Engineer: The target is an Hpt domain-containing protein from Halorhodospira.

Target sequence: MSDHPVIDLEELLDNLGRDEQLADMLLERMQEDLPSRLAALREALEQGDPQAVHAISHPVKGALASVRAVEARECARRLDDAARTGDLQTAWGCLPELERAAERLEAAIDARRARTS

Starting minibinder: MSEKKFSEETKKEIREIMKEIIEIYKDNKSVFEILKRFLSRVQKVMEKEGYDAEIIRGILKSFLRFLDYLEDELSEEKREEVKKRKKELEKFLD

Here is the predicted structure of the unmutated complex.
């Protein structure tokens, strides 16, 4: 088990000038958008097209990094690296890990909203 | 590093470029509201006596990353317009 948080909230807030509402809006948008991105990623993997996989995984990695979703971002990074080098077997192995990290990310966002509302 | 501030002319320029970008997304309500919040935060920091321009640059970097994430939601014409405005804004991040 890692000691790292699902979201590094303090760094997120620092990057946003300490605006908690803006942080929550970005986290909420990520939570809403990520499932369709992951579905598209799975479809690209099924097509066997490393460039299509990378075209989806690279922006997902960037978005997760920008909201400091550290756990999910690491999974996305490994998947994106595999896609970039054409290693779709490794990319396929990373997808369930990313999906589980996305579920934990959603739970963390929900827990934060319950505390701050 | 000593405090660094943008001139009043630069602050006005940053706000105007952000407003131009934000208007491009007016038909996507959720994105539009997020982008307006970015602008509001930048404005509030600029109003504070003694602010550090690096705080503004940090917010702008996050703003630009969010726009990169959303690029494929725009038509090619709008995408090129956003790219032009992003380049104008990037000159303040050096």

The structures and binding effects here are computed predictions, and experiments might show otherwise.

Does binding go down after the binder substitutions p.Ile34Thr/p.Phe38Pro/p.Leu70Ile?

Analyst: Yes, predicted binding drops sharply. In the starting design, binder Ile34 rests against target Met25 and Arg29, binder Phe38 meets target Leu16, Leu22 and Leu26, and binder Leu70 grazes target Arg29. The variant cannot be placed reliably. Proline probably disrupts the binder's second helix as well as removing an aromatic ring, but the trial does not isolate it. The starting design remains the baseline.

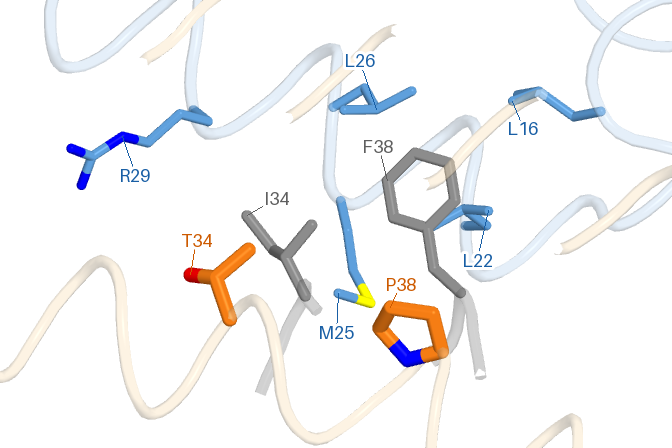
Binder p.Ile34Thr/p.Phe38Pro near target Leu16, Leu22 and Met25, with old side chains gray, new ones orange and target residues blue. Each close-up shows one of several predicted models, with close polar atoms joined by dashes; the discussion ignores those that don't recur across predictions.

Engineer: Choose one label for p.Ile34Arg/p.Phe38Met/p.Ile59Glu: beneficial, detrimental or neutral.

Analyst: Detrimental, with a large predicted loss. Besides changing two of the same positions, this replaces binder Ile59, which lies against target Leu16 and Gly17. No dependable binding arrangement emerges. Putting charges where hydrophobic side chains cover the target is a plausible cause.

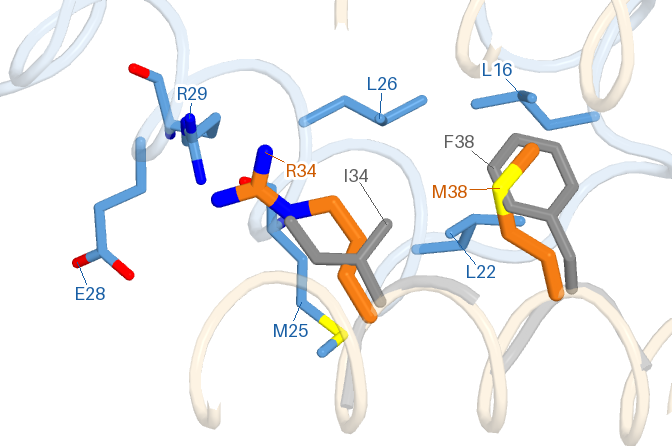
Binder p.Ile34Arg/p.Phe38Met, overlaid on the earlier design's pose, near target Leu22, Met25, Leu26 and Arg29.

Engineer: What would you expect from p.Ile59Val/p.Tyr69Asn/p.Glu73Lys?

Analyst: Expect much weaker binding. Binder Val59 keeps target Leu16 but loses Gly17. Binder Asn69 gives up the tyrosine's hydrogen bond to target Asp33 and its packing against target Asp33 and Arg37. Binder Lys73 replaces a salt bridge to target Arg29 with a like-charge pairing. Any of these could contribute.

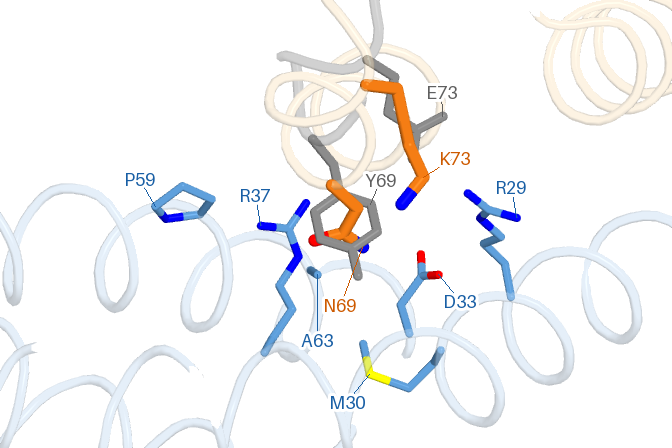
Binder p.Tyr69Asn/p.Glu73Lys near target Arg29, Asp33 and Arg37.

Engineer: Does binding survive p.Ser62Thr intact?

Analyst: Yes, and it is predicted to improve, so this becomes the baseline. Binder Ser62, in the third helix, hydrogen-bonds to the backbone of target Asn15. Threonine instead leans on target Leu16, and its extra methyl group probably suits that nonpolar neighbor. Binder Phe66 also gains contact with target Ser66 and Val67, while binder Ile59 loses target Gly17.

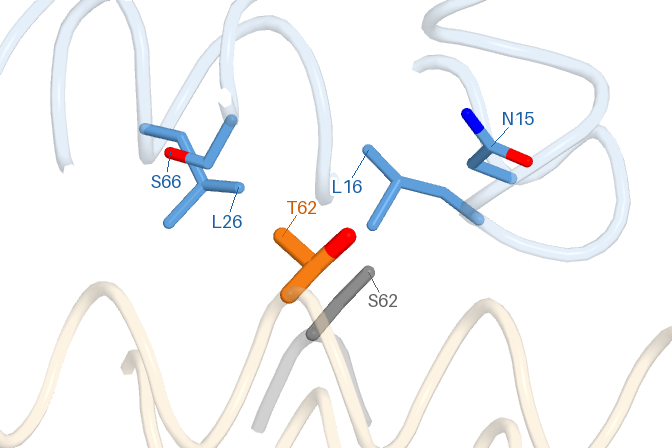
Binder p.Ser62Thr near target Asn15, Leu16 and Ser66.

Engineer: With Thr62 in the binder, does p.Val31Asp/p.Ile34Val/p.Arg65Leu lower binding?

Analyst: Yes, modelled binding goes down. Binder Asp31 gains a salt bridge to target Arg29, and binder Leu65 adds contact with target Ala65. However, the shorter binder Val34 no longer reaches that arginine, and binder Ser30 loses its hydrogen bond to it. The new contacts apparently do not repay the losses.

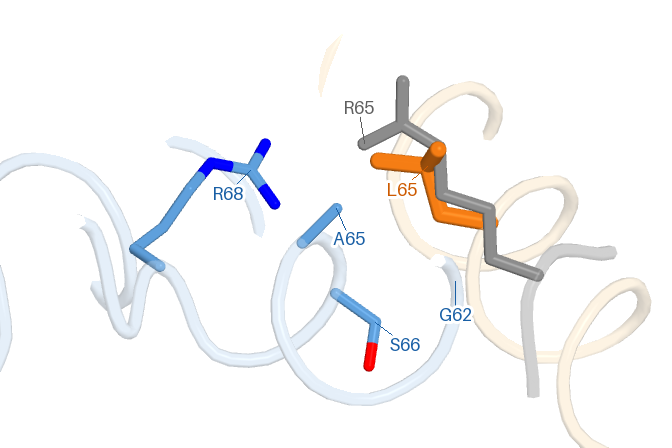
Binder p.Arg65Leu near target Ala65, Ser66 and Arg68.

Engineer: Is p.Ser30Asp/p.Arg37Leu/p.Leu70Phe beneficial, detrimental or neutral?

Analyst: Strongly detrimental in the prediction. Binder Leu37 still touches target Leu22 and Met25, but lacks the arginine's salt bridge to target Asp19 and hydrogen bond to target Gln21. Binder Asp30 loses the hydrogen bond to target Arg29 and sits near the similarly charged target Glu32. These changes seem to outweigh binder Phe70's closer contact with target Arg29.

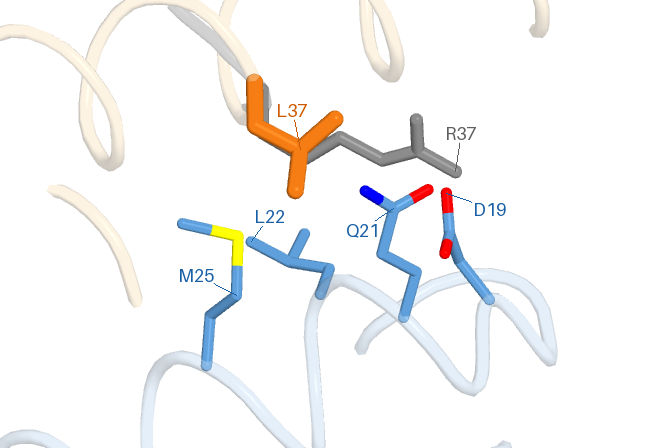
Binder p.Arg37Leu near target Asp19, Gln21, Leu22 and Met25.

Engineer: What should happen with p.Val31Met/p.Asp68Leu/p.Tyr69Val?

Analyst: Expect weaker binding. Binder Met31 only brushes target Arg29, as valine does, and binder Leu68 picks up target Gly62. Binder Val69 keeps target Ala63 but loses the ring's packing against target Asp33, Arg37 and Val60, a likely cost. Binder Glu73 also loses its salt bridge.

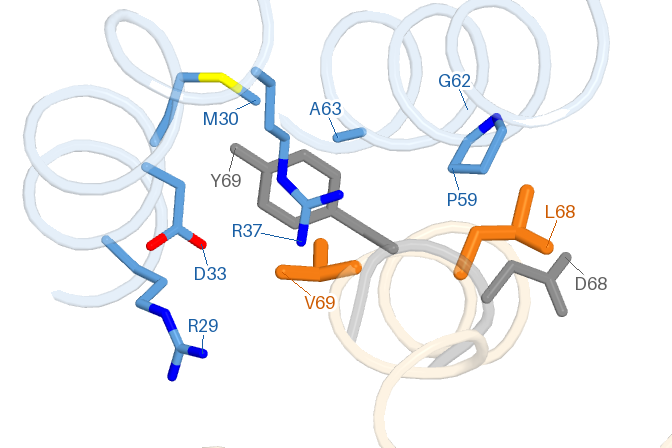
Binder p.Asp68Leu/p.Tyr69Val near target Asp33, Arg37, Gly62 and Ala63.

Engineer: Does binding hold with p.Tyr69Arg alone?

Analyst: No, computed binding weakens greatly. Binder Tyr69 lies among target Asp33, Arg37, Val60 and Ala63, and this single substitution shows that the position matters. Arginine may fit poorly or repel target Arg37, though the variant's placement is too uncertain to tell.

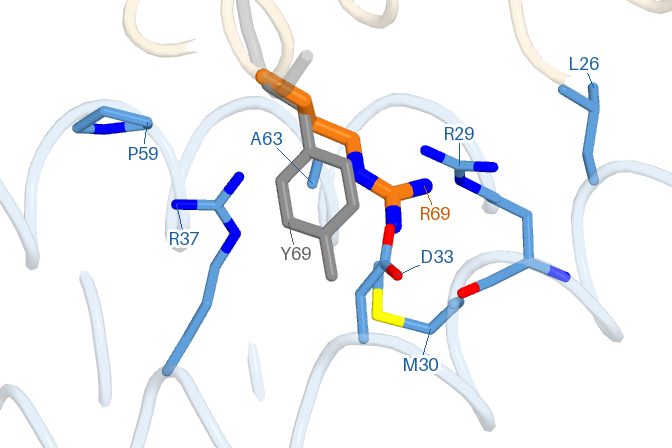
Binder p.Tyr69Arg near target Asp33, Arg37 and Ala63.

Engineer: Does binding fall after p.Glu33Met/p.Tyr69Glu/p.Glu73Tyr?

Analyst: Yes, it is predicted to fall steeply, with no trustworthy structure for the complex. Binder Glu33 hardly touches target Met25, so the likelier causes are the loss of binder Tyr69's ring and of binder Glu73's salt bridge to target Arg29.

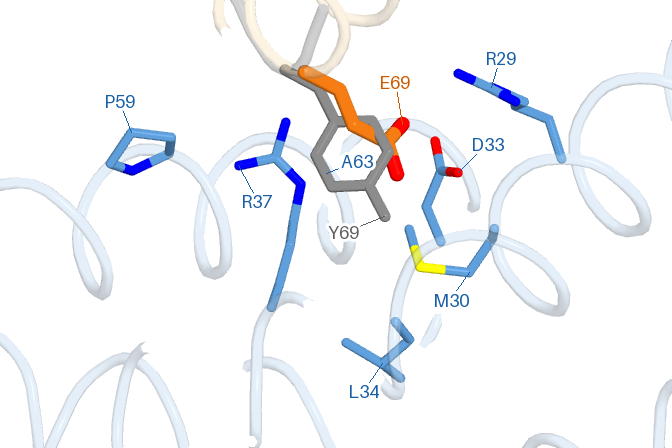
Binder p.Tyr69Glu near target Arg29, Asp33 and Arg37.

Engineer: Which label fits p.Val31Ile/p.Asp68Glu/p.Tyr69Phe: beneficial, detrimental or neutral?

Analyst: Neutral, as modelled, so the baseline stays. Binder Phe69 keeps the tyrosine's packing and its backbone hydrogen bond to target Arg37, suggesting that the ring matters more than the hydroxyl. Binder Ile31 settles against target Arg29, and binder Glu68 hydrogen-bonds to target His58 and touches target Pro59, all without a net gain.

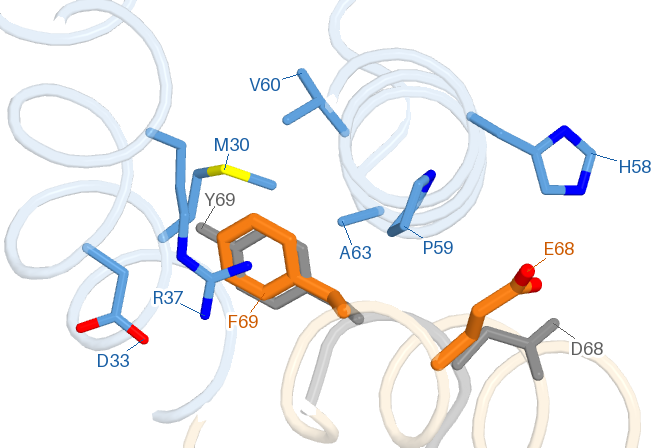
Binder p.Asp68Glu/p.Tyr69Phe near target Asp33, Arg37, His58 and Val60.

Engineer: What do you expect of p.Thr62Gln?

Analyst: Expect weaker binding. Binder Gln62 keeps target Leu16, adds target Asn15 and hydrogen-bonds to the backbone of target Ser66. Yet binder Phe66 loses target Ser66 and Val67, and binder Tyr69 loses target Val60. The longer side chain may unsettle the nearby rings.

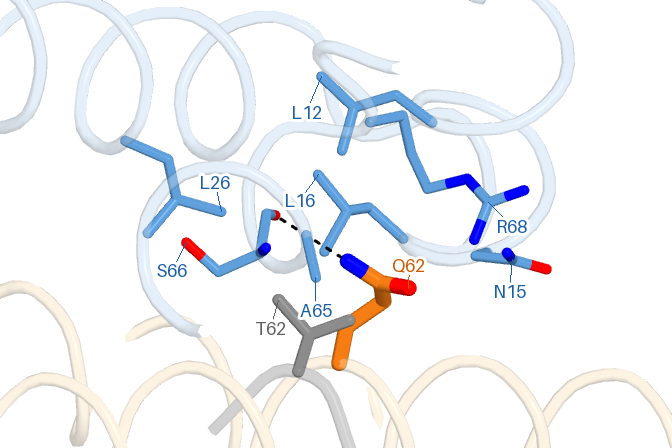
Binder p.Thr62Gln near target Asn15, Leu16 and Ser66.

Engineer: Does binding come through p.Thr62His intact?

Analyst: No, predicted binding weakens severely. Binder His62 also reaches beyond target Leu16 to Asn15 and Ser66, and the binder's rings lose the same contacts as with glutamine. This position seems to need something small, although the contacts do not explain why histidine costs more.

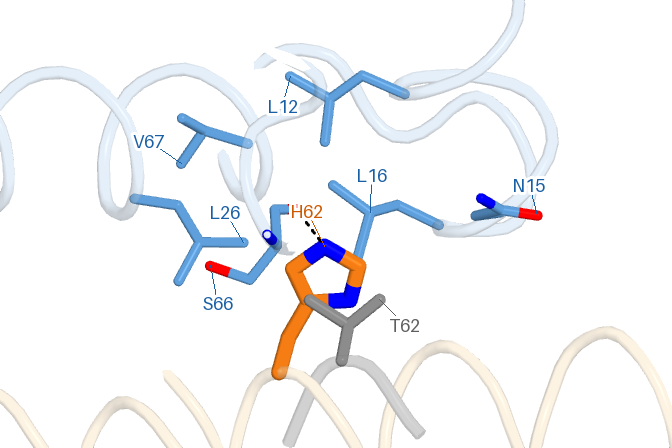
Binder p.Thr62His near target Asn15, Leu16, Ser66 and Val67.

Engineer: Does p.Glu33Pro/p.Arg41Glu/p.Leu70Met reduce binding?

Analyst: No, computed binding stays about level, and the baseline is unchanged. Binder position 33 still only skims target Met25. Binder Glu41 loses target Gly17 and puts a like charge beside target Asp19, while binder Met70 gains packing against target Arg29. The effects may be small or may cancel.

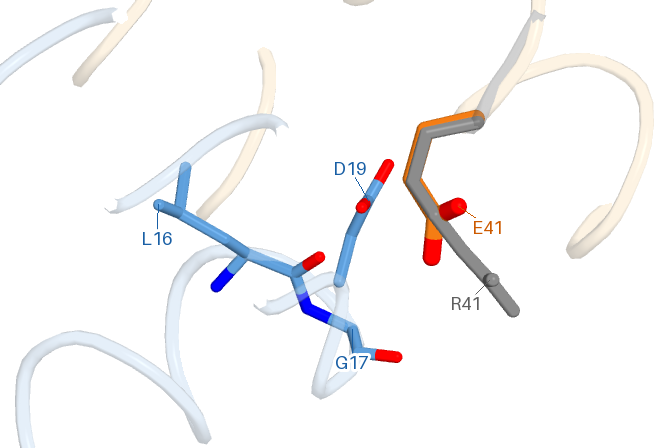
Binder p.Arg41Glu near target Leu16, Gly17 and Asp19.

Engineer: Would you call p.Arg41Tyr/p.Arg65Glu/p.Tyr69Leu beneficial, detrimental or neutral?

Analyst: Detrimental, by a wide predicted margin. Binder Tyr41 hydrogen-bonds to the backbone of target Gly17, and binder Glu65 gains a salt bridge to target Arg68. But binder Leu69 misses target Val60, and packing against target Met25 and Val67 is lost elsewhere in the binder. Removing the ring at 69 may contribute, though it is not isolated here.

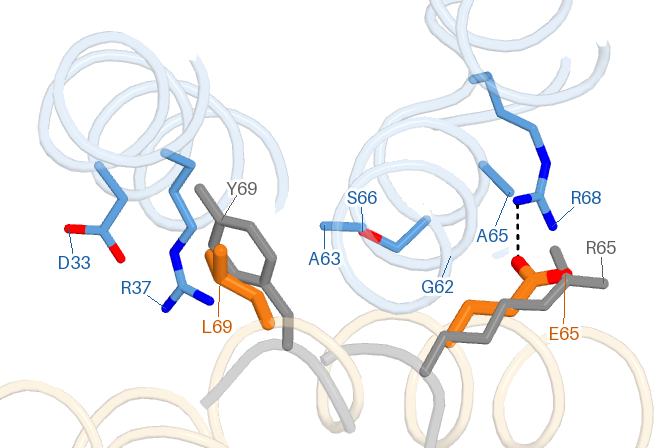
Binder p.Arg65Glu/p.Tyr69Leu near target Asp33, Arg37, Ser66 and Arg68.

Engineer: What would p.Ile22Leu/p.Arg41Val/p.Asp72Gln do?

Analyst: Expect stronger binding, making this the new baseline. Binder Val41 touches target Asp19 and Leu22, where arginine meets target Gly17 and Asp19, and binder Lys44 gains a salt bridge to that aspartate. Binder Gln72 hydrogen-bonds to target Arg37, which Asp72 scarcely reaches in the previous baseline. Binder position 22, in the first helix, has no lasting target contact either way. No one substitution can take the credit.

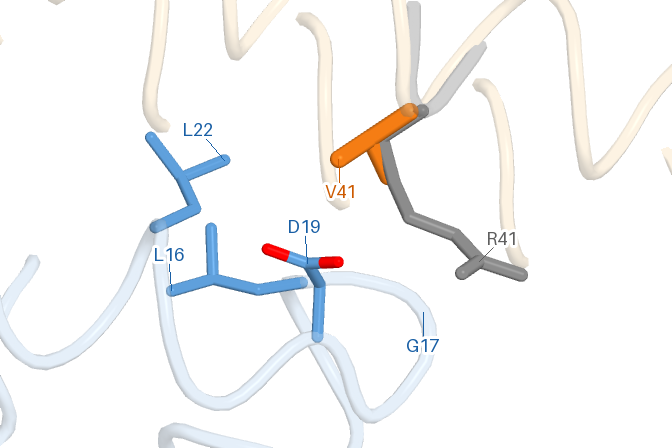
Binder p.Arg41Val near target Gly17, Asp19 and Leu22.

Engineer: On that baseline, does binding survive p.Phe66Glu intact?

Analyst: No, it weakens in the prediction. Binder Phe66 nestles among target Leu26, Ala63, Ser66 and Val67. Glutamate keeps target Leu26 and hydrogen-bonds to target Ser66, but loses the other packing. A carboxylate probably suits this largely nonpolar patch poorly.

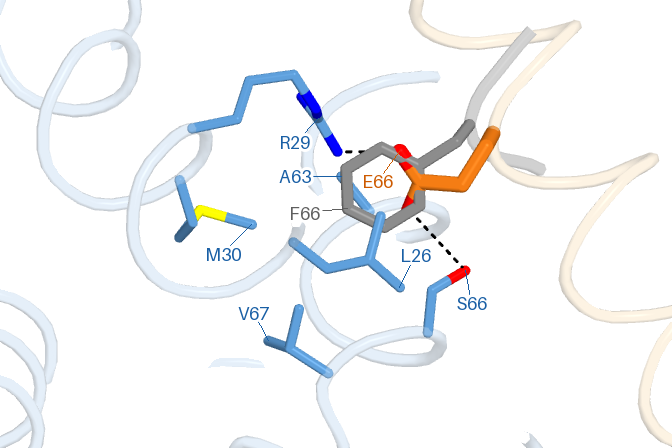
Binder p.Phe66Glu near target Leu26, Ala63, Ser66 and Val67.

Engineer: Does binding go down with p.Ser30Glu?

Analyst: Yes, modelled binding declines. Binder Glu30 loses the serine's hydrogen bond to target Arg29 and lies near target Glu32, just as aspartate does. An acid might seem a natural partner for the arginine, but here it probably meets repulsion instead.

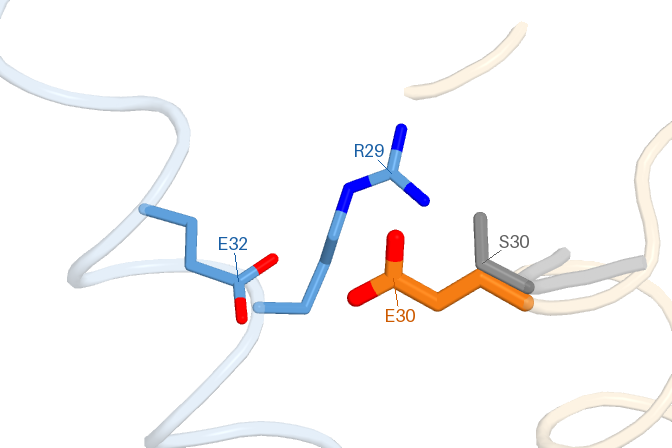
Binder p.Ser30Glu near target Arg29 and Glu32.

Engineer: Which design is best overall?

Analyst: The one carrying p.Ile22Leu/p.Arg41Val/p.Ser62Thr/p.Asp72Gln. It is predicted to bind better than the start, with a confidently modelled interface.

Final sequence: MSEKKFSEETKKEIREIMKEILEIYKDNKSVFEILKRFLSVVQKVMEKEGYDAEIIRGILKTFLRFLDYLEQELSEEKREEVKKRKKELEKFLD

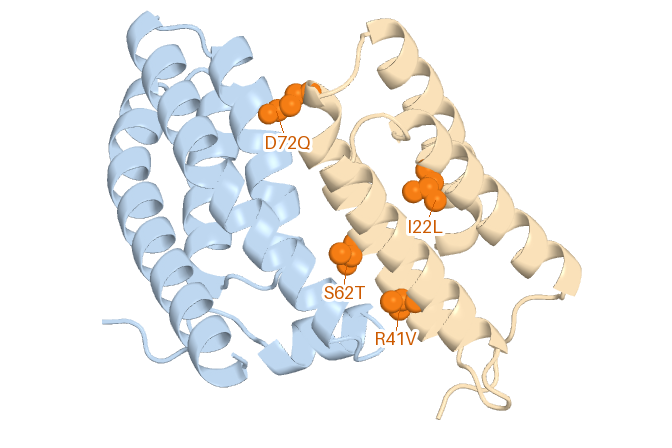
The final complex, with the target pale blue, the binder pale orange and side chains that differ from the start as orange spheres.

Engineer: What does this target want from a binder?

Analyst: The predictions favor a hydrophobic face on the binder's second and third helices. Single substitutions support Phe66 against target Leu26 and Val67, a compact threonine at binder position 62 against target Leu16, and tyrosine at 69, where phenylalanine also appears acceptable. Combined substitutions suggest keeping binder Ile34, Phe38 and Ile59.

Around that face, the predictions favor matched polar partners: binder Ser30 and Glu73 for target Arg29, binder Arg37 and Lys44 for target Asp19, and binder Gln72 for target Arg37. That glutamine is supported only together with binder Val41 and Leu22.

They disfavor acids at binder positions 30 and 66, bulky residues at 62 and the nonaromatic replacements tried at 69, and probably charges or proline within the hydrophobic face. An added hydrogen bond or salt bridge is a poor predicted trade when it costs the existing packing.